# An antibody Fv against the UPF0102 protein FJW86_11510

The target, UPF0102 protein FJW86_11510 from Actinomycetota: MGVGHVPPGTVRGQRPRPHVQGRQHRGAHKPQPMTSDARRRLGASGEDFAAAWYLERGYDLLDRNWRCNDGELDLVLGARRLVVFCEVKTRRSAAFGAPFEAVTFTKQRKLRTLAMRWLDAHPRRGINLRFDVASVYAPRGEQPTIEVIEAAF

The starting antibody Fv: VH: QVQLVQSGAEVKKPGSSVKVSCKASGGTFSNYIISWVRQAPGQGLEWMGGILIFFGYTNYAQKFQGRVTITADESTSTAYMELSSLRSEDTAVYYCARGNLELAAGGITINPELEIWGQGTTVTVSS VL: QSALTQPASVSASPGQSITISCTGTSSDVGRLGFVSWYQQHPGKAPKLLIFDVSKRPSGVSHRFSGSKSGNTASLTISGLQAEDEADYYCSSDATPFMTVFGTGTKVTVL

Modelled complex:
């Protein structure tokens, strides 16, 4: 696995293929409340898309949905001495979900603590750290898109 | 220029506690990684634990888990190590020493090497 | 967990070269971990000599060099001088739960 840091671009997986849904017509009617199971599936799909984005750019997927007593890390990626902790935000529409929002100061502190716990549980040395945010827009009837803000916080 | 100045020598009885201070000057204290290292007479260096101040994250060597508490006070740029339930074998020189974080637009670099050392604090545990 | 293994003592005459070994495991010295070396004269605090396997801080003599192969790091002192007589410690540097020190090596200049 090579070291790679490239600007965000059109996602094209060589090794893992993103599970991208076909295009669907975008609804203009009142949004329906999403079930908790549907929200879970949407989030998992967005995480697949984000993971593929990193894999295509030469990162290794070190961990996914890692949990401890204090919370969860969405994606943990690696490249040589770099470990990236990526928070994944997935939305279907502006009417249903909020537009992408910056990670709050409180959430940033929590993610930094979780990152330290992950590093404590996974012996790696001489580490450079980066905290990214991936915004995945997965509207019905359209191809999903992604924007990754590297070193977001 | 970065300096670490420790509190003075202590004589303690078995079963008591000791709290050693480590005051930093120069640099940016919040970016420090402060380690505590002890050395018994005629013995080698022994890492006790450390604190990554920026992260508020503390880790301890297994041997000292439950007896050592490491804290930092950013308002005074001072780190502390408290060792409880003292025994005669805790007689040693206790050092604080500093590694450093580099915060840049592209991320965080951890430089854990202990470049700056305090002068040491002798703690003697005897009855 | 365990201290890194170093020889207890090494001695040589002025002008000679010595090498001090530091043996760990594939999960510390042998992996992507950083290795540092410290010099300690009697009654003094340790001084950083080498970090990240082979890098010298400003002010450290070029006579000190470091290397690593597999699970073993090495400190070489060339052109041995009287002031090099001291105790030497390696460490495996990892954050946030750094550090593991080596057992220490007394260097004697004959």
């Amino acid at each position: 696995m090579g070291v790679g840091h490239v600007p965000p671009g059109t996602v094209r997986g060589q090794r893992p293929r993103p599970h991208v849904q076909g295009r669907q017509h975008r609804g203009a009617h009142k949004p329906q409340p999403m079930t908790s199971d549907a929200r879970r599936r949407l989030g998992a799909s967005g995480e697949d898309f984000a993971a593929a984005w990193y894999l295509e750019r030469g990162y290794d997927l070190l961990d996914r949905n890692w949990r401890c007593n204090d919370g969860e890390l969405d994606l943990v990626l690696g490249a040589r001495r770099l470990v990236v902790f990526c928070e994944v935000k997935t939305r279907r529409s502006a009417a249903f979900g909020a537009p992408f929002e910056a990670v709050t100061f409180t959430k940033q502190r929590k993610l930094r603590t979780l990152a330290m716990r992950w590093l404590d549980a996974h012996p790696r040395r001489g580490i450079n750290l980066r905290f990214d945010v991936a915004s995945v827009y997965a509207p019905r009837g359209e191809q999903p898109t992604i924007e990754v803000i590297e070193a977001a916080f | 220029q970065v300096q670490l100045v420790q509190s003075g020598a202590e004589v303690k009885k078995p079963g008591s506690s000791v709290k050693v201070s480590c005051k930093a000057s120069g640099g940016t204290f919040s970016n420090y990684i402060i380690s505590w290292v002890r050395q018994a007479p005629g013995q080698g260096l022994e890492w006790m634990g450390g604190i990554l101040i920026f992260f508020g994250y503390t880790n301890y060597a297994q041997k000292f888990q439950g007896r050592v508490t490491i804290t930092a006070d950013e308002s005074t740029s001072t780190a502390y190590m408290e060792l409880s339930s003292l025994r005669s074998e805790d007689t040693a020189v206790y050092y604080c020493a500093r590694g450093n974080l580099e915060l840049a637009a592209g991320g965080i670099t951890i430089n854990p090497e202990l470049e700056i050392w305090g002068q040491g604090t002798t703690v003697t545990v005897s009855s | 967990q365990s201290a890194l293994t170093q020889p207890a003592s090494v001695s040589a005459s002025p002008g000679q070269s010595i090498t001090i070994s530091c043996t760990g495991t594939s999960s510390d010295v042998g992996r992507l971990g950083f290795v540092s070396w410290y010099q300690q004269h009697p009654g003094k605090a340790p001084k950083l000599l080498i970090f990240d396997v082979s890098k010298r801080p400003s002010g450290v003599s070029h006579r000190f060099s470091g290397s690593k192969s597999g699970n073993t790091a090495s400190l070489t002192i060339s052109g041995l001088q009287a002031e090099d007589e001291a105790d030497y410690y390696c460490s495996s540097d990892a954050t946030p739960f750094m550090t593991v020190f080596g057992t220490g090596t007394k260097v004697t200049v004959l």

The site combined a helix carrying Arg112, Met116 and Asp120, a loop around Arg124, and a strand running through Ile127 and Leu129. CDR-H2 lay against the helix, CDR-H3 paired its backbone with the strand, and the light chain approached the loop.

Binder residues carry the prefix H: or L: and are numbered sequentially along each chain; target residues have no prefix. All structures and binding effects here are computed estimates that experiments would have to confirm. Each mutant was built on, and compared with, the best design so far, which we will call the template.

## The rim and the strand

The first mutant combined H:A105V, L:L32Y and L:F34Y, and predicted affinity stayed about level. All three positions only grazed the target, before and after. As the pose shifted, L:Thr95 and L:Pro96 gained packing while H:Asn59 lost its hydrogen bond to Asp120, perhaps an even trade.

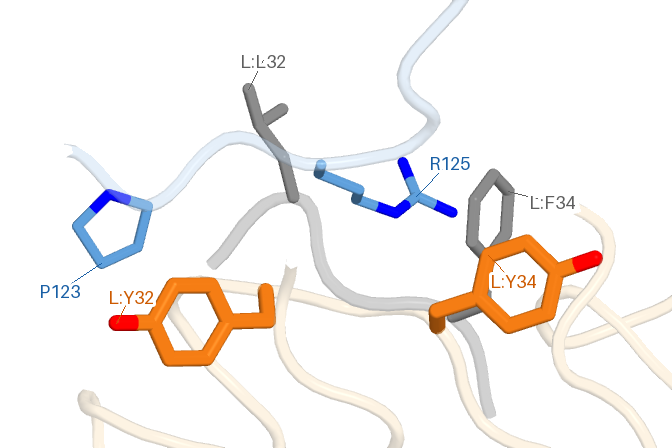
L:L32Y and L:F34Y near Pro123 and Arg125, with the old binder laid onto the new pose, old side chains gray, new ones orange and target residues blue. The close-ups each come from a single predicted structure, whose polar contacts are dashed; the text follows the consensus of the predictions, so the two can differ.

With H:I110E, the predicted effect was strongly negative. The isoleucine had packed against Leu129 and shared a backbone hydrogen bond with Ile127, whereas the mutant could not be placed reliably. A charge was probably costly against this hydrophobic surface.

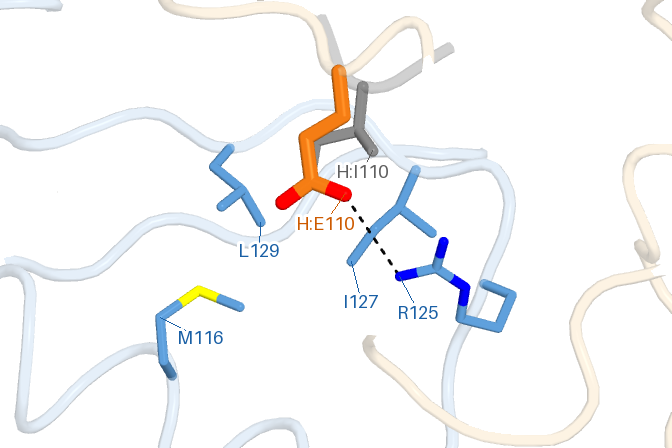
H:I110E with Met116, Arg125, Ile127 and Leu129.

H:G106Y made little predicted difference. The pose moved, but the large ring merely brushed Arg130 and Ala151, as the glycine had.

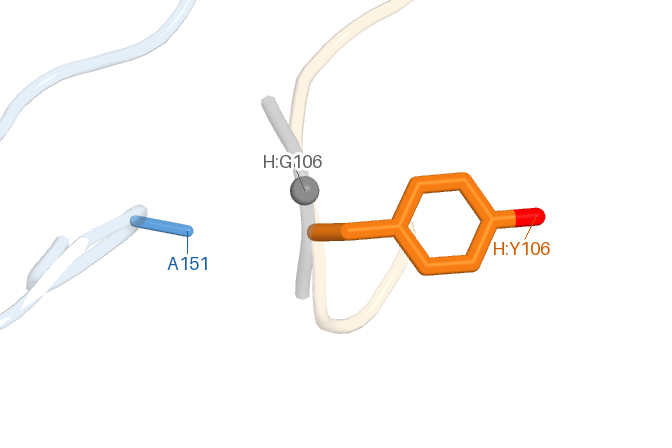
H:G106Y near Ala151, with the old binder overlaid on the new pose.

## The helix face

Next came H:F55D, also about neutral in prediction. The phenylalanine had rested on Arg112 and Met116; the aspartate instead met Thr113 and formed a salt bridge with Arg117. That pairing, with new contacts from H:Leu52 and CDR-H3 in the shifted pose, may have compensated for the missing ring.

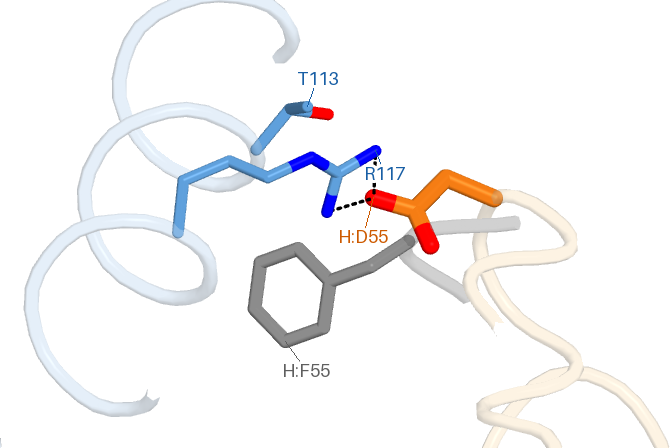
H:F55D with Thr113 and Arg117, the old binder superimposed on the new pose.

For L:M98R, predicted affinity was higher, and this mutant became the template. The methionine had no stable partner, while the arginine formed a salt bridge with Asp120. Charge pairing was the likely reason, although the pose also shifted to bring L:Leu32 against Pro123 and Arg124.

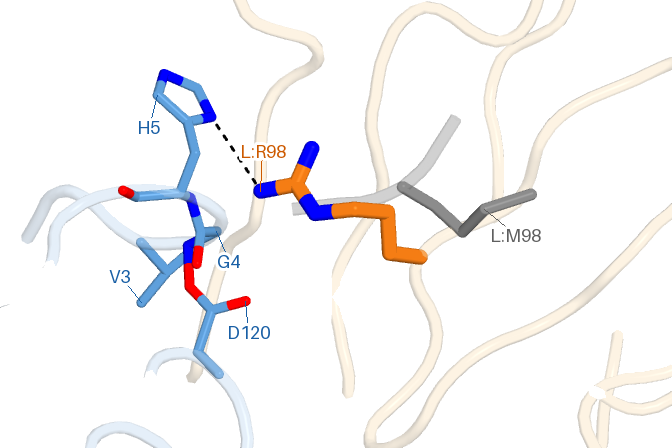
L:M98R with Asp120, Val3, Gly4 and His5.

Combining H:A105L, H:I110W and L:R31H gave much lower predicted affinity. The tryptophan lay against Met116 and Leu129 but lacked the backbone bond to Ile127, and the other two positions remained peripheral. Asp120 also lost its bonds to H:Asn59 and L:Arg98. The bulky ring may have displaced the binder, though it was not tested alone.

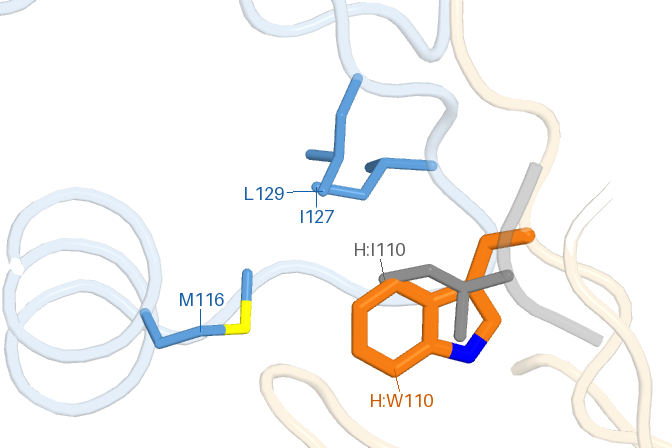
H:I110W with Met116, Ile127 and Leu129.

The predicted effect of H:Y57L, H:T109H and L:R98K together was strongly negative. The leucine kept the tyrosine's contact with Met116 but not with Arg117, and the lysine did not reproduce the salt bridge to Asp120. The histidine preserved a hydrogen bond to Asn128. With H:Phe54 also leaving Arg112, a looser hold on the helix seemed a plausible cause.

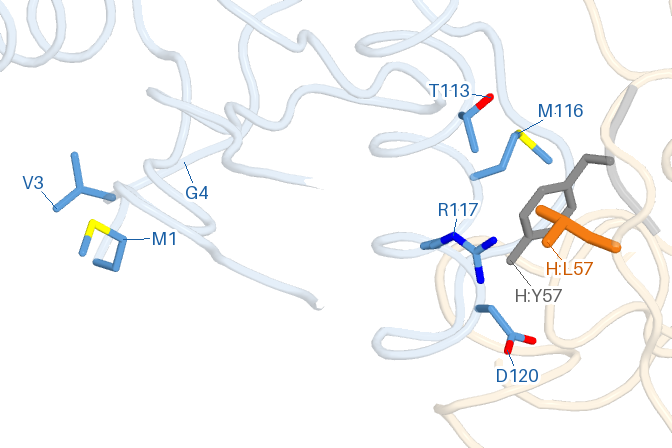
H:Y57L with nearby target residues including Thr113, Met116, Arg117 and Asp120.

## Around the target loop

H:T58A left predicted affinity essentially unchanged. The threonine had made no lasting contact, and the alanine only skimmed Gly9. Small gains elsewhere, including a backbone bond from L:Thr95 to Arg124, came with lost packing at Pro123.

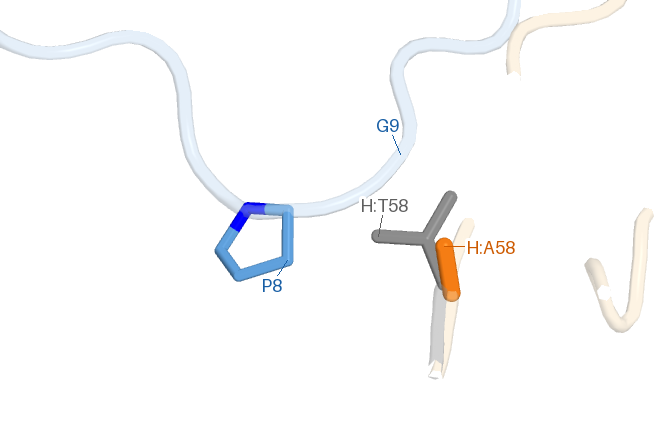
H:T58A near Pro8 and Gly9, with the old binder laid onto the new pose.

L:T95A was likewise neutral in prediction. The threonine had hydrogen-bonded to the backbone of Arg124 and leaned on Gly126, while the alanine only lightly touched Leu119 and Arg124. Those contacts apparently contributed little, as often happens where water can replace a polar partner.

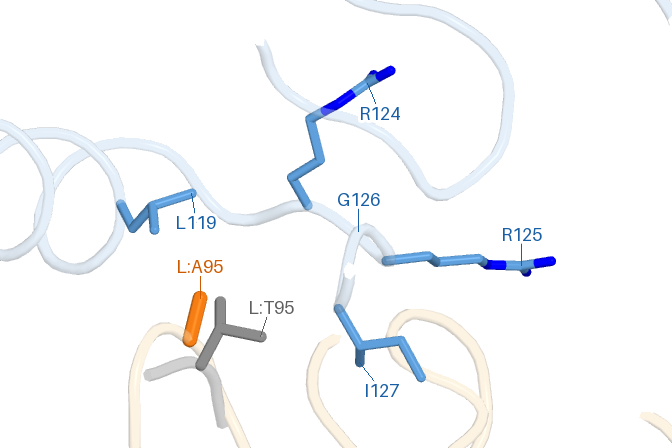
L:T95A with Leu119 and the stretch from Arg124 to Ile127.

When H:Y57T, H:I110Y and L:T95V were combined, predicted affinity was far lower. The original residues had engaged the helix, strand and loop respectively. No dependable pose emerged for the mutant, so we cannot assign the loss to one change.

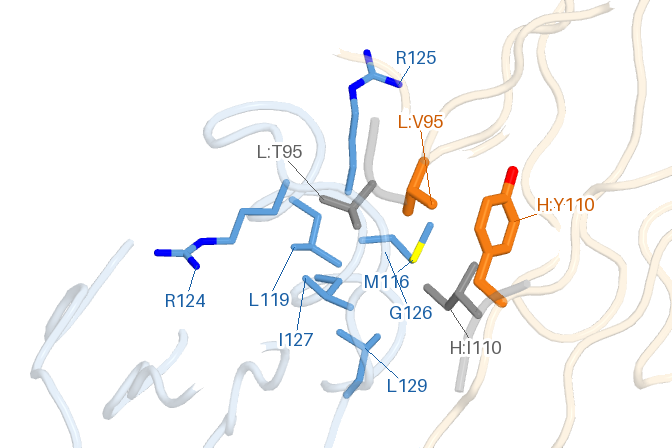
L:T95V and H:I110Y with Met116, Leu119, Arg124 to Ile127, and Leu129.

## CDR-H3 and its neighbours

The mutant carrying H:L52F, H:G107I and L:T95A had a positive predicted effect and became the template. H:Phe52 settled onto Met116, which the leucine had scarcely reached. H:Ile107 put a branched side chain against Leu82, Asn128 and Arg130, where glycine had offered none.

This added packing presumably outweighed the contacts lost by L:Thr95, L:Leu32 and H:Asn59. Since L:T95A alone had been neutral, the heavy-chain changes were the likelier contributors, but their shares were not separated.

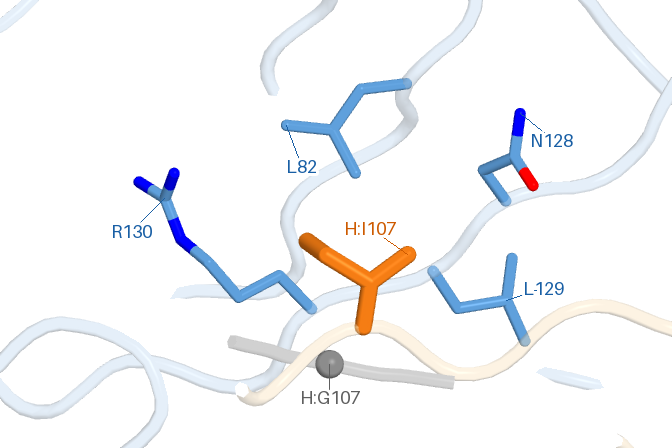
H:G107I with Leu82, Asn128, Leu129 and Arg130.

On this template, H:N111R, L:D28A and L:F97R produced no clear predicted effect. The first two positions had no steady contact in either form. L:Arg97 retained the phenylalanine's packing with Met116 and Asp120 and gave up Leu119.

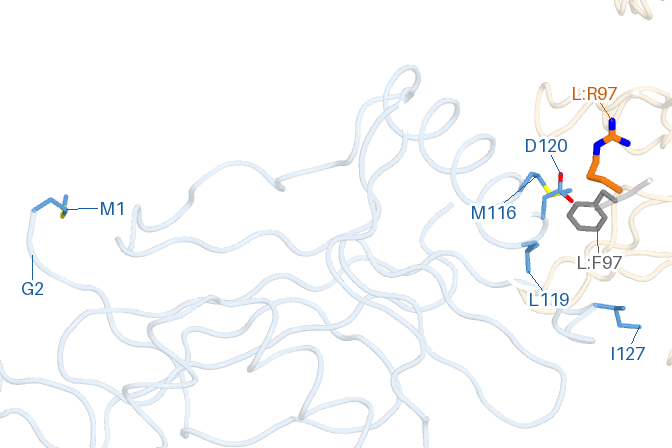
L:F97R with target residues including Met116, Leu119, Asp120 and Ile127.

Taken alone, H:N111R also left predicted affinity about where it was. Neither asparagine nor arginine found a lasting partner on the target.

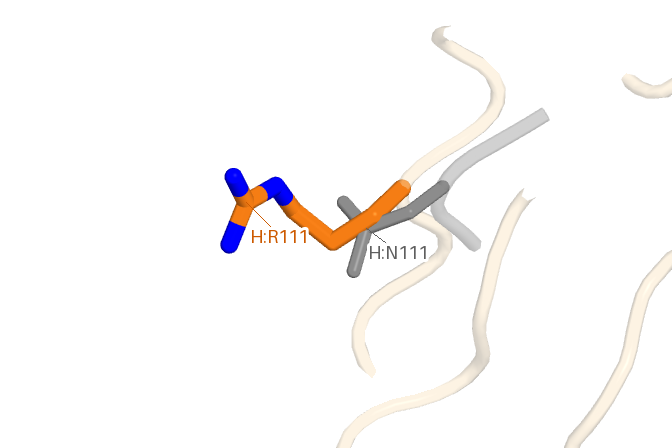
H:N111R, with no target residue close enough to be drawn.

H:G106F, H:I110V and H:P112M together lowered predicted affinity. The phenylalanine gained packing against Ala151, and the methionine just reached Arg124. The valine kept the backbone bond to Ile127 but packed against Leu129 instead of Met116 and Ile127. Either the smaller side chain or a loop loosened by losing proline could have contributed.

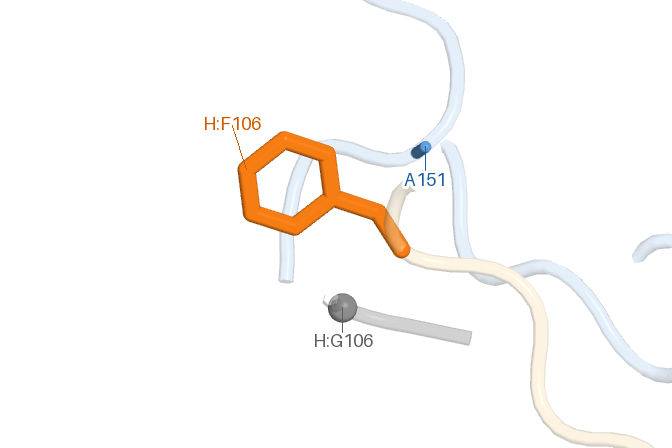
H:G106F beside Ala151.

With H:A105G, the prediction hardly moved. Neither residue engaged the target steadily, so removing the methyl group appeared to cost little.

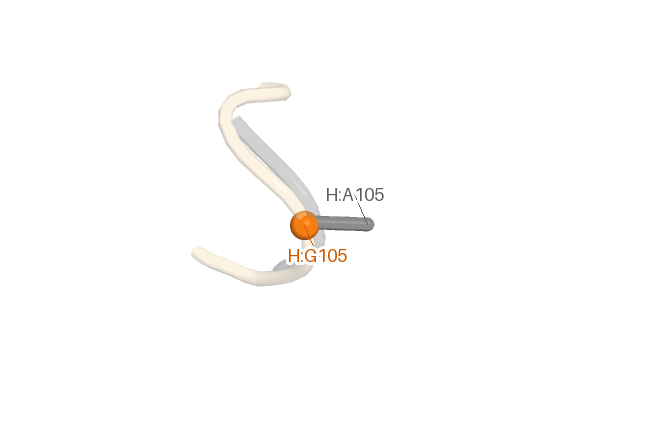
H:A105G, with no target residue within drawing range.

## The light-chain side

L:R31W, L:L32Y and L:F34Y together roughly matched the template's predicted affinity. L:Arg31 had packed against Pro123 and L:Phe34 against Gly126, whereas the three new rings made glancing contacts at most. This edge seemed to bear little load.

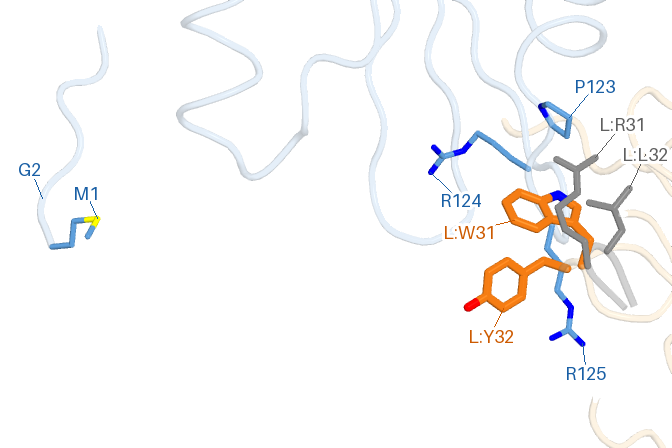
L:L32Y and L:R31W with Met1, Gly2, Pro123, Arg124 and Arg125.

For L:F97S, the predicted effect was negligible. The ring's packing on Met116, Leu119 and Asp120 gave way, in a shifted pose, to a hydrogen bond from serine to Asp120, which may have offset the loss.

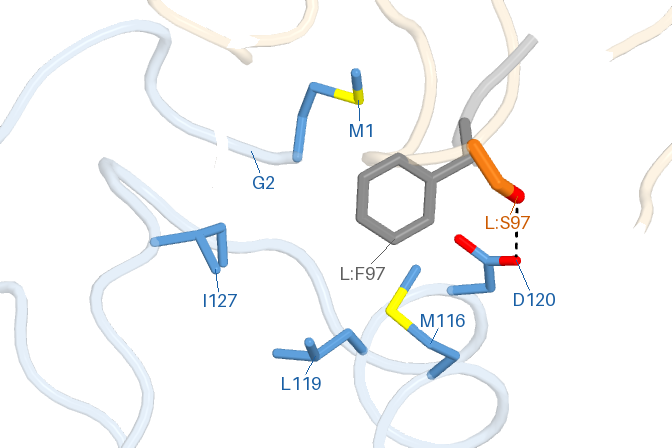
L:F97S with target residues including Met116, Leu119, Asp120 and Ile127.

## The whole interface

The best design carried L:M98R, H:L52F, H:G107I and L:T95A. It had higher predicted affinity than the start and a confidently modelled interface.

Its sequence: VH: QVQLVQSGAEVKKPGSSVKVSCKASGGTFSNYIISWVRQAPGQGLEWMGGIFIFFGYTNYAQKFQGRVTITADESTSTAYMELSSLRSEDTAVYYCARGNLELAAGIITINPELEIWGQGTTVTVSS VL: QSALTQPASVSASPGQSITISCTGTSSDVGRLGFVSWYQQHPGKAPKLLIFDVSKRPSGVSHRFSGSKSGNTASLTISGLQAEDEADYYCSSDAAPFRTVFGTGTKVTVL

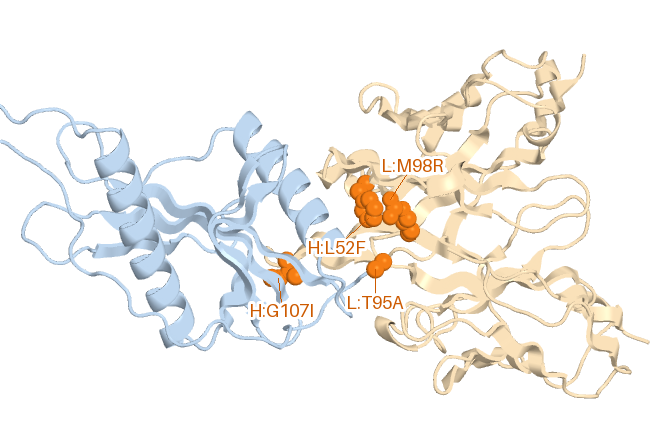
The final complex, with the target pale blue, the binder pale orange and side chains that differ from the start as orange spheres.

So what did this target want? Along the strand, the predictions favored backbone pairing by H:Ile108 and H:Ile110, with branched hydrophobic side chains there and at H:Ile107. Every mutant that replaced H:Ile110 fared worse, whether with a charged, aromatic or smaller residue, although only glutamate was tested alone.

On the helix, they favored aromatic cover of Arg112, Met116 and Arg117 by H:Phe52, H:Phe54, H:Phe55 and H:Tyr57, though aspartate could stand in for H:Phe55. They also favored L:Arg98, which paired with Asp120 when introduced, even if that bridge was not among the final model's main contacts.

The predictions argued against disturbing H:Ile110 and, less certainly, against shrinking H:Tyr57 or exchanging L:Arg98 for lysine, changes seen only in combinations. Extra bulk in CDR-L1 or at H:Ala105 and H:Gly106 brought no predicted gain.